Researcher: The target is a KaiB domain-containing protein from Hymenobacteraceae, possibly just one domain of it, and the binder is a nanobody.

Target sequence: MHVFQLYINGHSPNSIEAVDTLLKICRENLNGNYQLDIIDIQKEPDKAEEAGIIAIPTLIRIAPTPVNRIIGALNVRSRVLAGLGIPSMHK

Starting nanobody: QVQLQESGGGLVQAGGSLRLSCAASGRTSSIVEIGWFRQAPGKEREFVATVRASSGSIVYADFVKGRFTLSRDNAKNMVYLQMNSLKPEDTAVYYCGALYINRSDKSIRYTTYWGQGTQVTVSS

Predicted starting complex, target first:
């Protein structure tokens, strides 16, 4: 099972687009076998600091190991897939 | 939390049709997307079709090619999959899946609830 955290700043257009893009990728490639937590850095500044968040949006894959993160460019599907460890082709 | 119950599966000859139904109950207002997935023997579960609750926008997997139509009845919390021109390769357990949003005091969590599935068998 894949476990993700997406760090965002409020309801900005970039944050909304990032969530929508990620949900589409997860539906198509993980077939519903995932958990996604959305964390607003303004509501949880201590959690963002502890995680070392330096730019928004940042996506962190907690599981499967190893932990991986993607900073920015969440609108680029192939980069998101590669960073998440999801094959671009089904194999 | 939500509960999903599928119905309408069965045995049908190739070229035939079936209509699957999914009844959603519980906190259905927290469902953001709902639809159908399928799992053939020895294969992983795959996406078939979903509808976005807010917009009514529908997405189909490429293999559907206009053979299946997803629809919903919001008043009854029902989602339907009309399957036409069925082929033996459509044989699978069909699952209703609902993407659920859980808002806590500190975060938002998306997770999927699943029904028990309904068997569809297409004979040649």
């Amino acid at each position: 099972m894949h476990v993700f955290q997406l760090y965002i700043n409020g309801h900005s257009p970039n944050s909304i687009e990032a969530v929508d893009t990620l949900l589409k990728i997860c539906r198509e490639n993980l077939n519903g076998n995932y958990q996604l937590d959305i964390i607003d850095i303004q509501k949880e500044p201590d959690k963002a600091e502890e995680a070392g968040i330096i730019a928004i949006p940042t996506l962190i894959r907690i599981a499967p190991t190893p932990v991986n993160r993607i900073i920015g460019a969440l609108n680029v599907r192939s980069r998101v897939l590669a960073g998440l460890g999801i094959p671009s082709m089904h194999k | 939390q939500v509960q999903l119950q599928e119905s309408g599966g069965g045995l049908v000859q190739a070229g035939g049709s079936l209509r699957l139904s999914c009844a959603a109950s519980g906190r259905t207002s927290s469902i953001v997307e709902i639809g159908w997935f399928r799992q053939a023997p020895g294969k992983e579960r795959e996406f078939v079709a979903t509808v976005r609750a807010s917009s009514g926008s529908i997405v189909y997997a490429d293999f559907v090619k206009g053979r299946f139509t997803l629809s919903r009845d919001n008043a009854k919390n029902m989602v339907y999959l009309q399957m036409n021109s069925l082929k033996p390769e459509d044989t699978a357990v069909y699952y209703c899946g609902a993407l659920y949003i859980n808002r806590s005091d500190k975060s938002i969590r998306y997770t999927t609830y699943w029904g028990q599935g309904t068997q569809v068998t297409v004979s040649s």

Where does the nanobody sit?

Modeller: It lies along the target strand from Tyr34 to Ile39, the helix carrying Leu23 and Arg27, and the loop between them at Asn31 and Gly32. Its CDR3 pairs with the strand, while its framework covers the loop. Numbering is sequential along each chain and follows no antibody scheme. All structures and effects here come from a structural model, so they are plausible predictions that no measurement has confirmed.

Researcher: The first round combines K106H and S107F in CDR3. What happens?

Modeller: Lys106 rests against the target's Glu44, and Ser107 only grazes its Ile38. The predicted effect is positive, and this design becomes the incumbent, the best so far, on which further edits are made. His106 stays against Glu44 and adds a hydrogen bond to it, while Phe107 lies on the target's Asp37. Either could help, and this round cannot divide the credit.

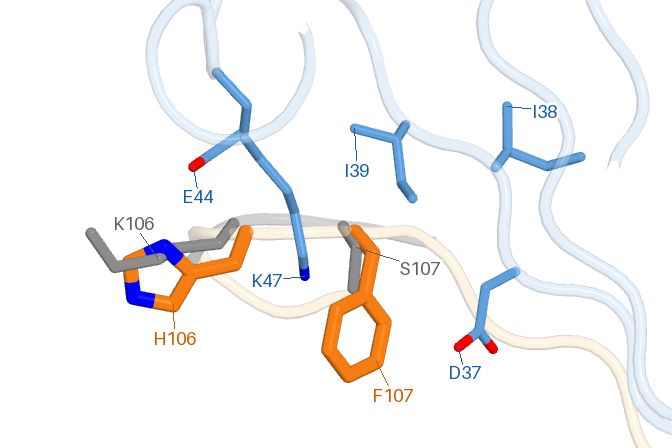
K106H and S107F near target Asp37, Ile38 and Glu44, with old side chains in gray, new ones in orange and target residues in blue. Here and below, any dashes link polar atoms that lie close in one sampled model; the description keeps to bonds found in a majority of the models.

Researcher: What about T111Q, further along CDR3?

Modeller: Thr111 sits against the target's Gln35. The predicted effect is neutral, so threonine stays. Gln111 only brushes the target's Met1, Tyr34 and Gln35. Elsewhere, the binder's Thr112 gains a hydrogen bond to the backbone of target Gly32, while its Arg52 nears the like charge of target Arg27. Small gains and losses may cancel.

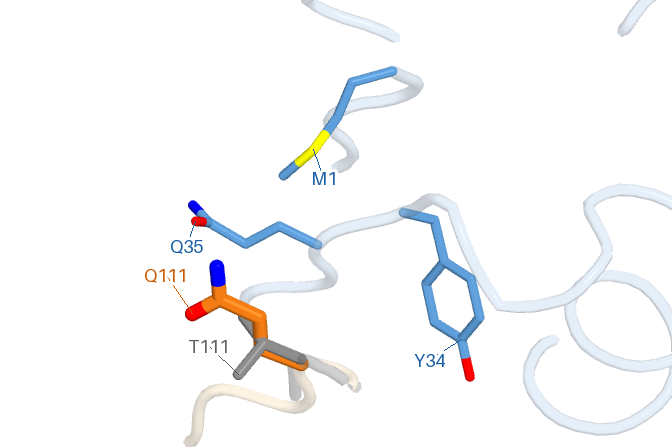
T111Q beside target Met1, Tyr34 and Gln35.

Researcher: How does F107A fare?

Modeller: It removes the ring that lies on the target's Asp37, and the predicted effect is negative. Ala107 scarcely reaches the target's Ile38 and Ile39, and the binder's Ile108 loses its packing against Ile38. The ring probably supplies contact area and steadies this stretch of CDR3 in a way a methyl group cannot.

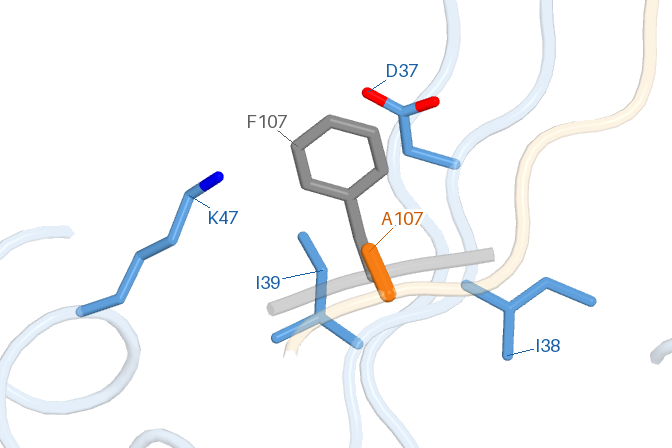
F107A with target Asp37, Ile38, Ile39 and Lys47.

Researcher: And F107N together with R109S?

Modeller: Both old residues meet the target's Asp37, Phe107 by packing and Arg109 through a salt bridge. Arg109 also leans on target Gln35. Here the predicted effect is strongly negative. The nanobody has no reliable placement, so its new contacts are unknown. Losing both the ring and the charge pair is a plausible cause, though neither edit can be singled out.

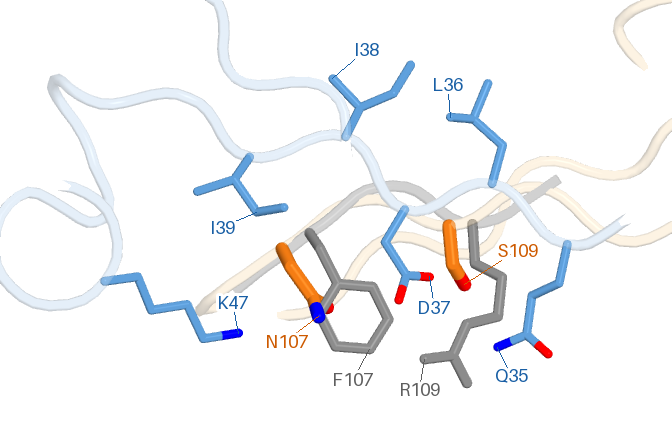
F107N and R109S along the target strand from Gln35 to Ile39.

Researcher: What comes of pairing F107I with Y110G?

Modeller: Phe107 covers the target's Asp37. Tyr110, also in CDR3, nestles against target Leu23, Leu36 and Ile38 and shares a backbone hydrogen bond with Leu36. The pair has a strongly negative predicted effect, with no dependable structure for the complex. Glycine would leave that hydrophobic patch uncovered and loosen the paired backbone, although Ile107 may share the blame.

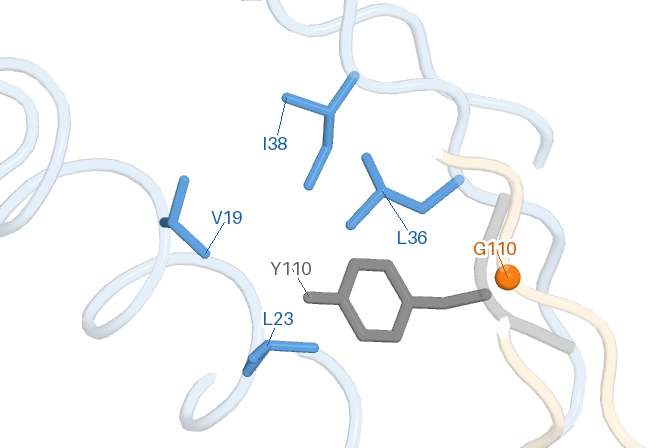
Y110G facing target Val19, Leu23, Leu36 and Ile38.

Researcher: What does R109K do alone?

Modeller: Arg109 lies along the target's Gln35 and forms the salt bridge with its Asp37. The predicted effect is strongly negative, and the binding arrangement becomes uncertain. Since lysine keeps the charge, charge alone seems insufficient. Arginine's flat guanidinium group offers more reach and can donate hydrogen bonds to both oxygens of a carboxylate, which may matter here.

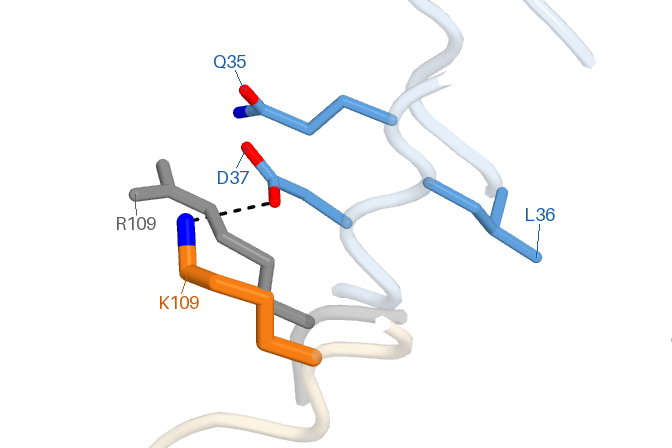
R109K next to target Gln35, Leu36 and Asp37.

Researcher: What about D105V, earlier in CDR3?

Modeller: Asp105 makes only glancing contact with the target's Glu44. The prediction is essentially unchanged, and the incumbent stands. Valine meets Glu44 just as lightly, so this position probably lies too far out for the swap from acidic to hydrophobic to matter.

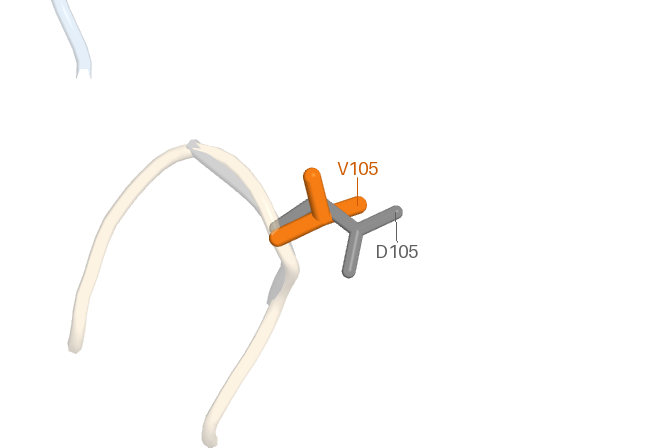
D105V, with no target residue close enough to be drawn.

Researcher: How do T50E and Y110K do together?

Modeller: Thr50 in CDR2 touches the target's Arg27, and Tyr110 covers its Leu23, Leu36 and Ile38. Their replacement has a large negative predicted effect and leaves no trustworthy pose. Lysine's charged tip is likely a poor match for that hydrophobic patch. Glu50 could in principle pair with Arg27, but its own effect cannot be separated out.

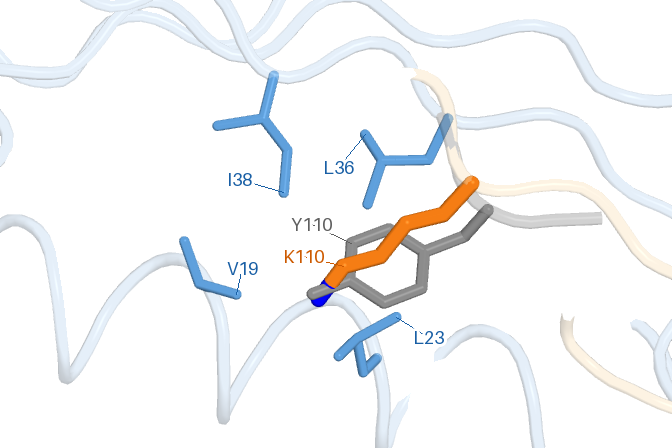
Y110K with target Val19, Leu23, Leu36 and Ile38.

Researcher: And I108T with Y110W?

Modeller: Ile108 lies against the target's Ile38, and their backbones share a hydrogen bond. Tyr110 does the same with target Leu36 while also touching Leu23 and Ile38. The predicted effect is strongly negative, with the nanobody's position left in doubt. Tryptophan may be too bulky for the space tyrosine fills, but the simultaneous threonine edit keeps that tentative.

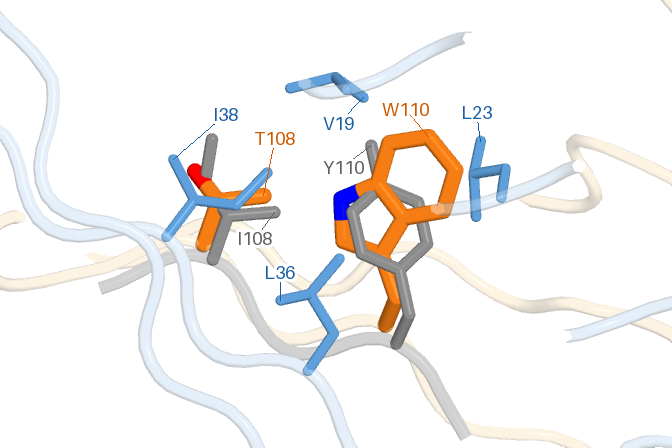
Y110W and I108T near target Val19, Leu23, Leu36 and Ile38.

Researcher: What happens with F107D?

Modeller: Phe107 rests on the target's Asp37. With aspartate there, the predicted effect is strongly negative, and no convincing complex emerges. The edit would put one negative charge beside another. Repulsion on top of lost packing could explain why it costs more than alanine does.

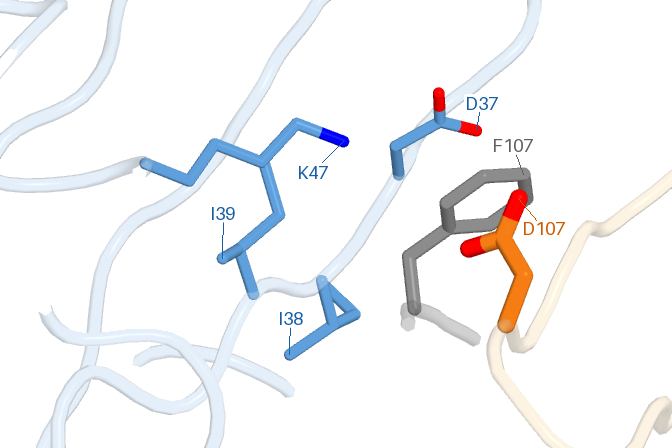
F107D laid onto the earlier design's pose, with target Asp37, Ile38, Ile39 and Lys47.

Researcher: What about L99E, near the start of CDR3?

Modeller: In the incumbent, Leu99 only skims the target's Leu23 and Tyr34. The predicted effect is negative, even though Glu99 gains a salt bridge to target Arg27 and a hydrogen bond to Tyr34. The binder's Phe47, Ile108 and Thr111 lose their packing against target Arg27, Ile38 and Gln35, respectively, and its Arg52 approaches the like charge of Arg27. The new polar contacts apparently do not repay that wider disturbance.

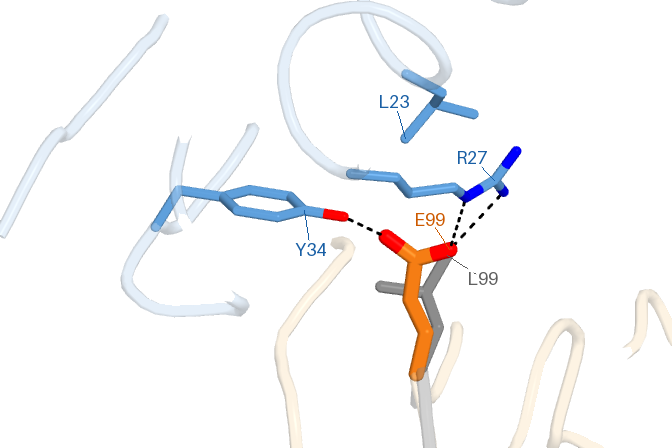
L99E among target Leu23, Arg27 and Tyr34.

Researcher: How does R52Y in CDR2 turn out?

Modeller: Arg52 makes faint contact with the target's Asp20. This edit's predicted effect is negative. Tyr52 finds no lasting partner, and the binder's Thr111 comes away from target Gln35. A weak attraction to Asp20 may be lost, but the contacts give no firm explanation.

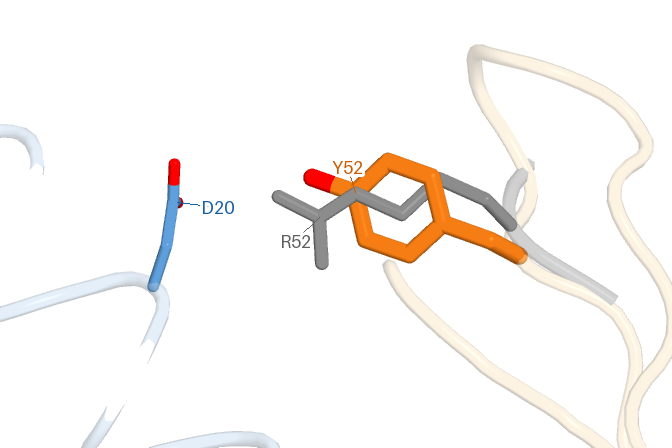
R52Y near target Asp20.

Researcher: And the combination of L99F and H106R?

Modeller: Leu99 brushes the target's Leu23 and Tyr34, while His106 touches and hydrogen-bonds to its Glu44. Together the edits have a negative predicted effect, and the pose is too uncertain to read. Phenylalanine may crowd its surroundings, or arginine may fit Glu44 less well than histidine despite its favorable charge.

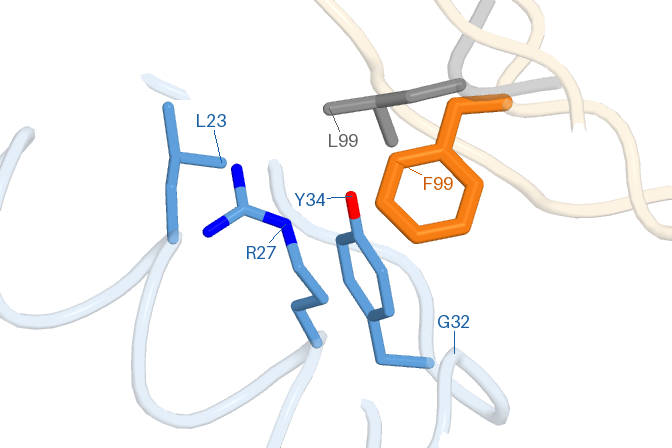
L99F with target Leu23, Arg27, Gly32 and Tyr34.

Researcher: What does I108V change?

Modeller: Ile108 meets the target's Ile38 through both packing and a backbone hydrogen bond. The predicted effect is neutral, so the edit is not kept. Valine preserves both interactions, although the binder's Thr111 loses its packing with target Gln35. Isoleucine's extra carbon seems to add little.

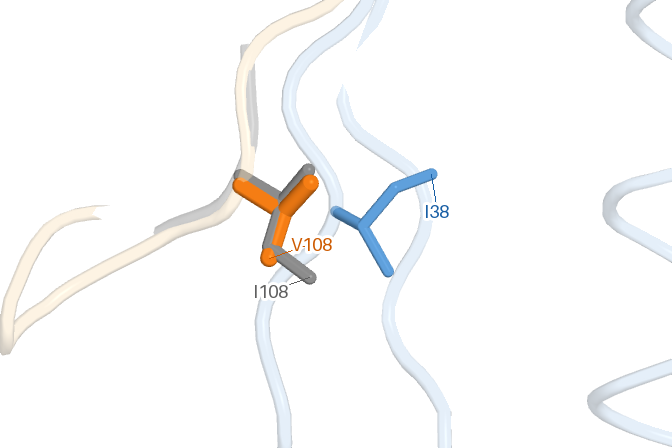
I108V opposite target Ile38.

Researcher: What about L99A?

Modeller: Leu99 lightly touches the target's Leu23 and Tyr34. The predicted effect is positive, and Ala99 joins His106 and Phe107 in the incumbent. Alanine itself just grazes Tyr34, but other contacts shift. The binder's Tyr110 now reaches Tyr34, its Phe37 meets target Gly32, and its Thr112 hydrogen-bonds to the Gly32 backbone. In exchange, its Ile108, Thr111 and Trp114 lose packing against target Ile38, Gln35 and Asn31, respectively. A smaller side chain plausibly lets its neighbors settle better onto the target.

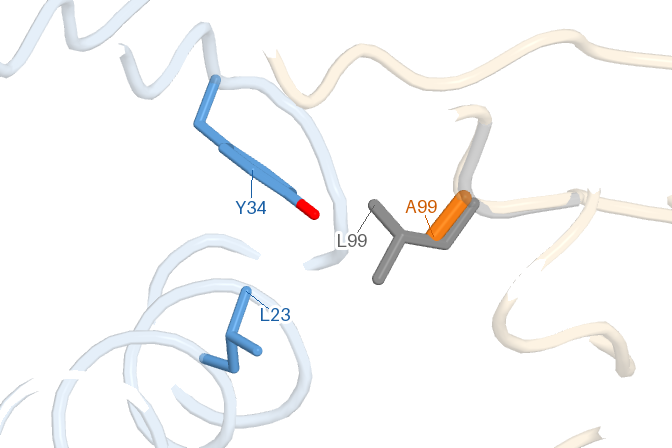
L99A beside target Leu23 and Tyr34.

Researcher: And A99Y at the same position?

Modeller: Ala99 has only that light contact with the target's Tyr34. For tyrosine, the predicted effect is strongly negative, and the nanobody cannot be placed with confidence. There is probably too little room for a ring, which fits alanine faring better than leucine, glutamate and the variant containing phenylalanine.

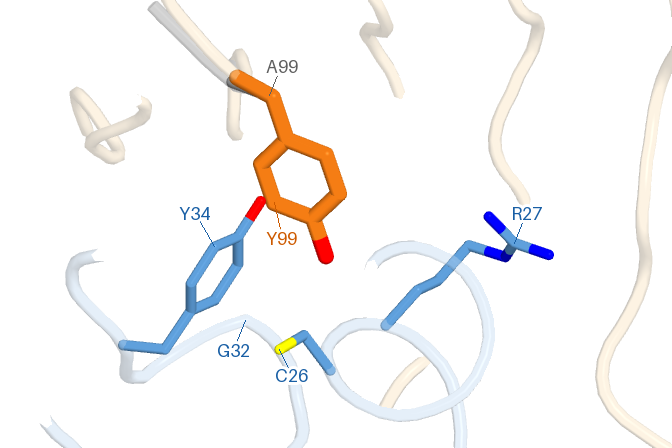
A99Y among target Cys26, Arg27, Gly32 and Tyr34.

Researcher: How does I108D fare?

Modeller: In this incumbent, Ile108 holds the target's Ile38 only through the backbone hydrogen bond. The predicted effect is strongly positive, making this the new incumbent. Asp108 keeps that bond, the binder's Thr111 regains target Gln35, and its Phe37 loses target Gly32. Aspartate makes no new contact itself, so the contacts do not explain a gain this large. Perhaps a side chain that no longer packs is better off polar, or aspartate favors a useful loop shape.

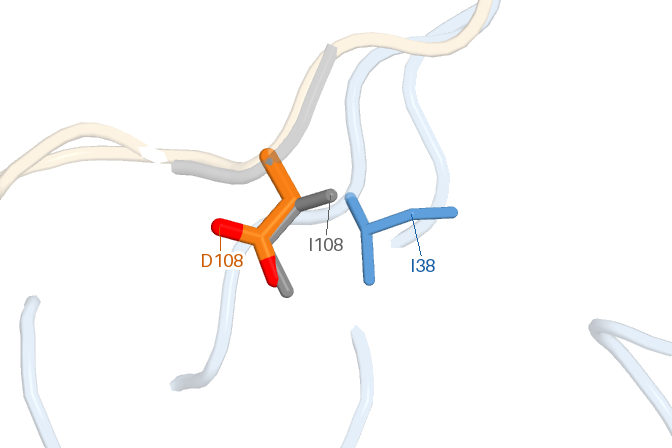
I108D opposite target Ile38.

Researcher: What happens with S30N in CDR1?

Modeller: Ser30 has no persistent contact with the target. The predicted effect is negligible, and serine stays. Asn30 finds no partner either, probably because it lies outside the interface. The binder's Tyr110 picks up target Val19 without evident benefit.

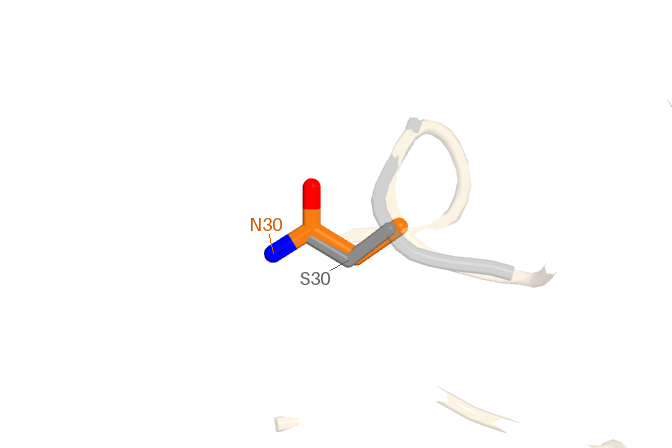
S30N, with no target residue near enough to be shown.

Researcher: And R109W?

Modeller: Arg109 rests on the target's Gln35 and pairs with its Asp37. The predicted effect is strongly negative, with no credible pose to inspect. Tryptophan offers a flat surface but cannot form the salt bridge. Taken with the lysine result, this suggests that the position needs both arginine's charge and its shape.

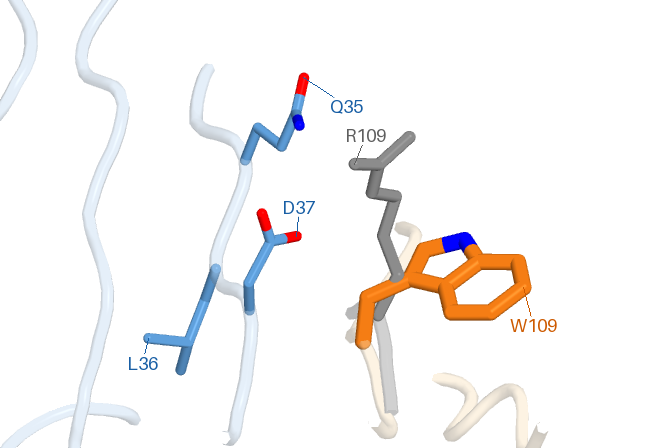
R109W next to target Gln35, Leu36 and Asp37.

Researcher: Which design comes out best overall?

Modeller: The one carrying L99A, K106H, S107F and I108D. It is predicted to be far better than the start, and its interface is modelled with confidence.

Final sequence: QVQLQESGGGLVQAGGSLRLSCAASGRTSSIVEIGWFRQAPGKEREFVATVRASSGSIVYADFVKGRFTLSRDNAKNMVYLQMNSLKPEDTAVYYCGAAYINRSDHFDRYTTYWGQGTQVTVSS

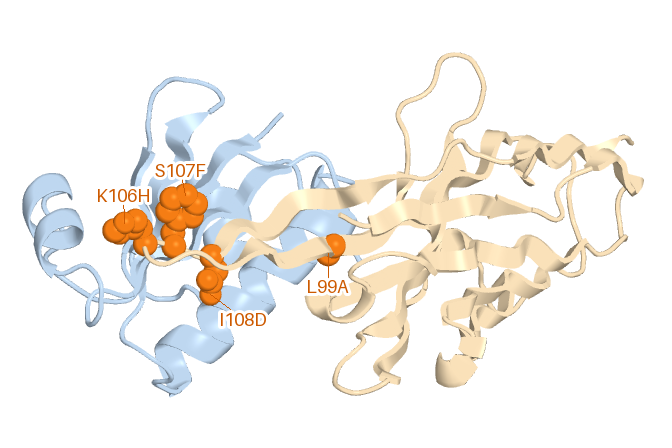
The whole final complex, with the target in pale blue, the binder in pale orange and the side chains that differ from the start as orange spheres.

Researcher: So what does this target want from a binder?

Modeller: The predictions favor a CDR3 whose backbone, at positions 108 and 110, pairs with the target strand at Ile38 and Leu36. On that scaffold they favor arginine at 109 for the target's Asp37, a phenylalanine ring at 107 over the same residue, and a small side chain at 99. With alanine there, aspartate does much better than isoleucine at 108. Tyrosine at 110 covers the hydrophobic patch of target Leu23, Leu36 and Ile38, and histidine at 106 hydrogen-bonds to target Glu44, though neither position is ever edited alone.

Around that core, the binder's Glu33 forms a modelled salt bridge with target Arg27, against which its Phe47, Thr50 and Val59 also pack. Its Phe37, Arg45, Phe47, Thr112 and Trp114 hold the target loop at Asn31 and Gly32, and its Asp62 pairs with target Lys91. Most of these supporting positions are untested.

The predictions argue against an acid or alanine at 107, a ring or glutamate at 99, tyrosine at 52, and replacing Arg109, even with lysine. Every variant that gives up Tyr110 also fares much worse, so that ring is best kept.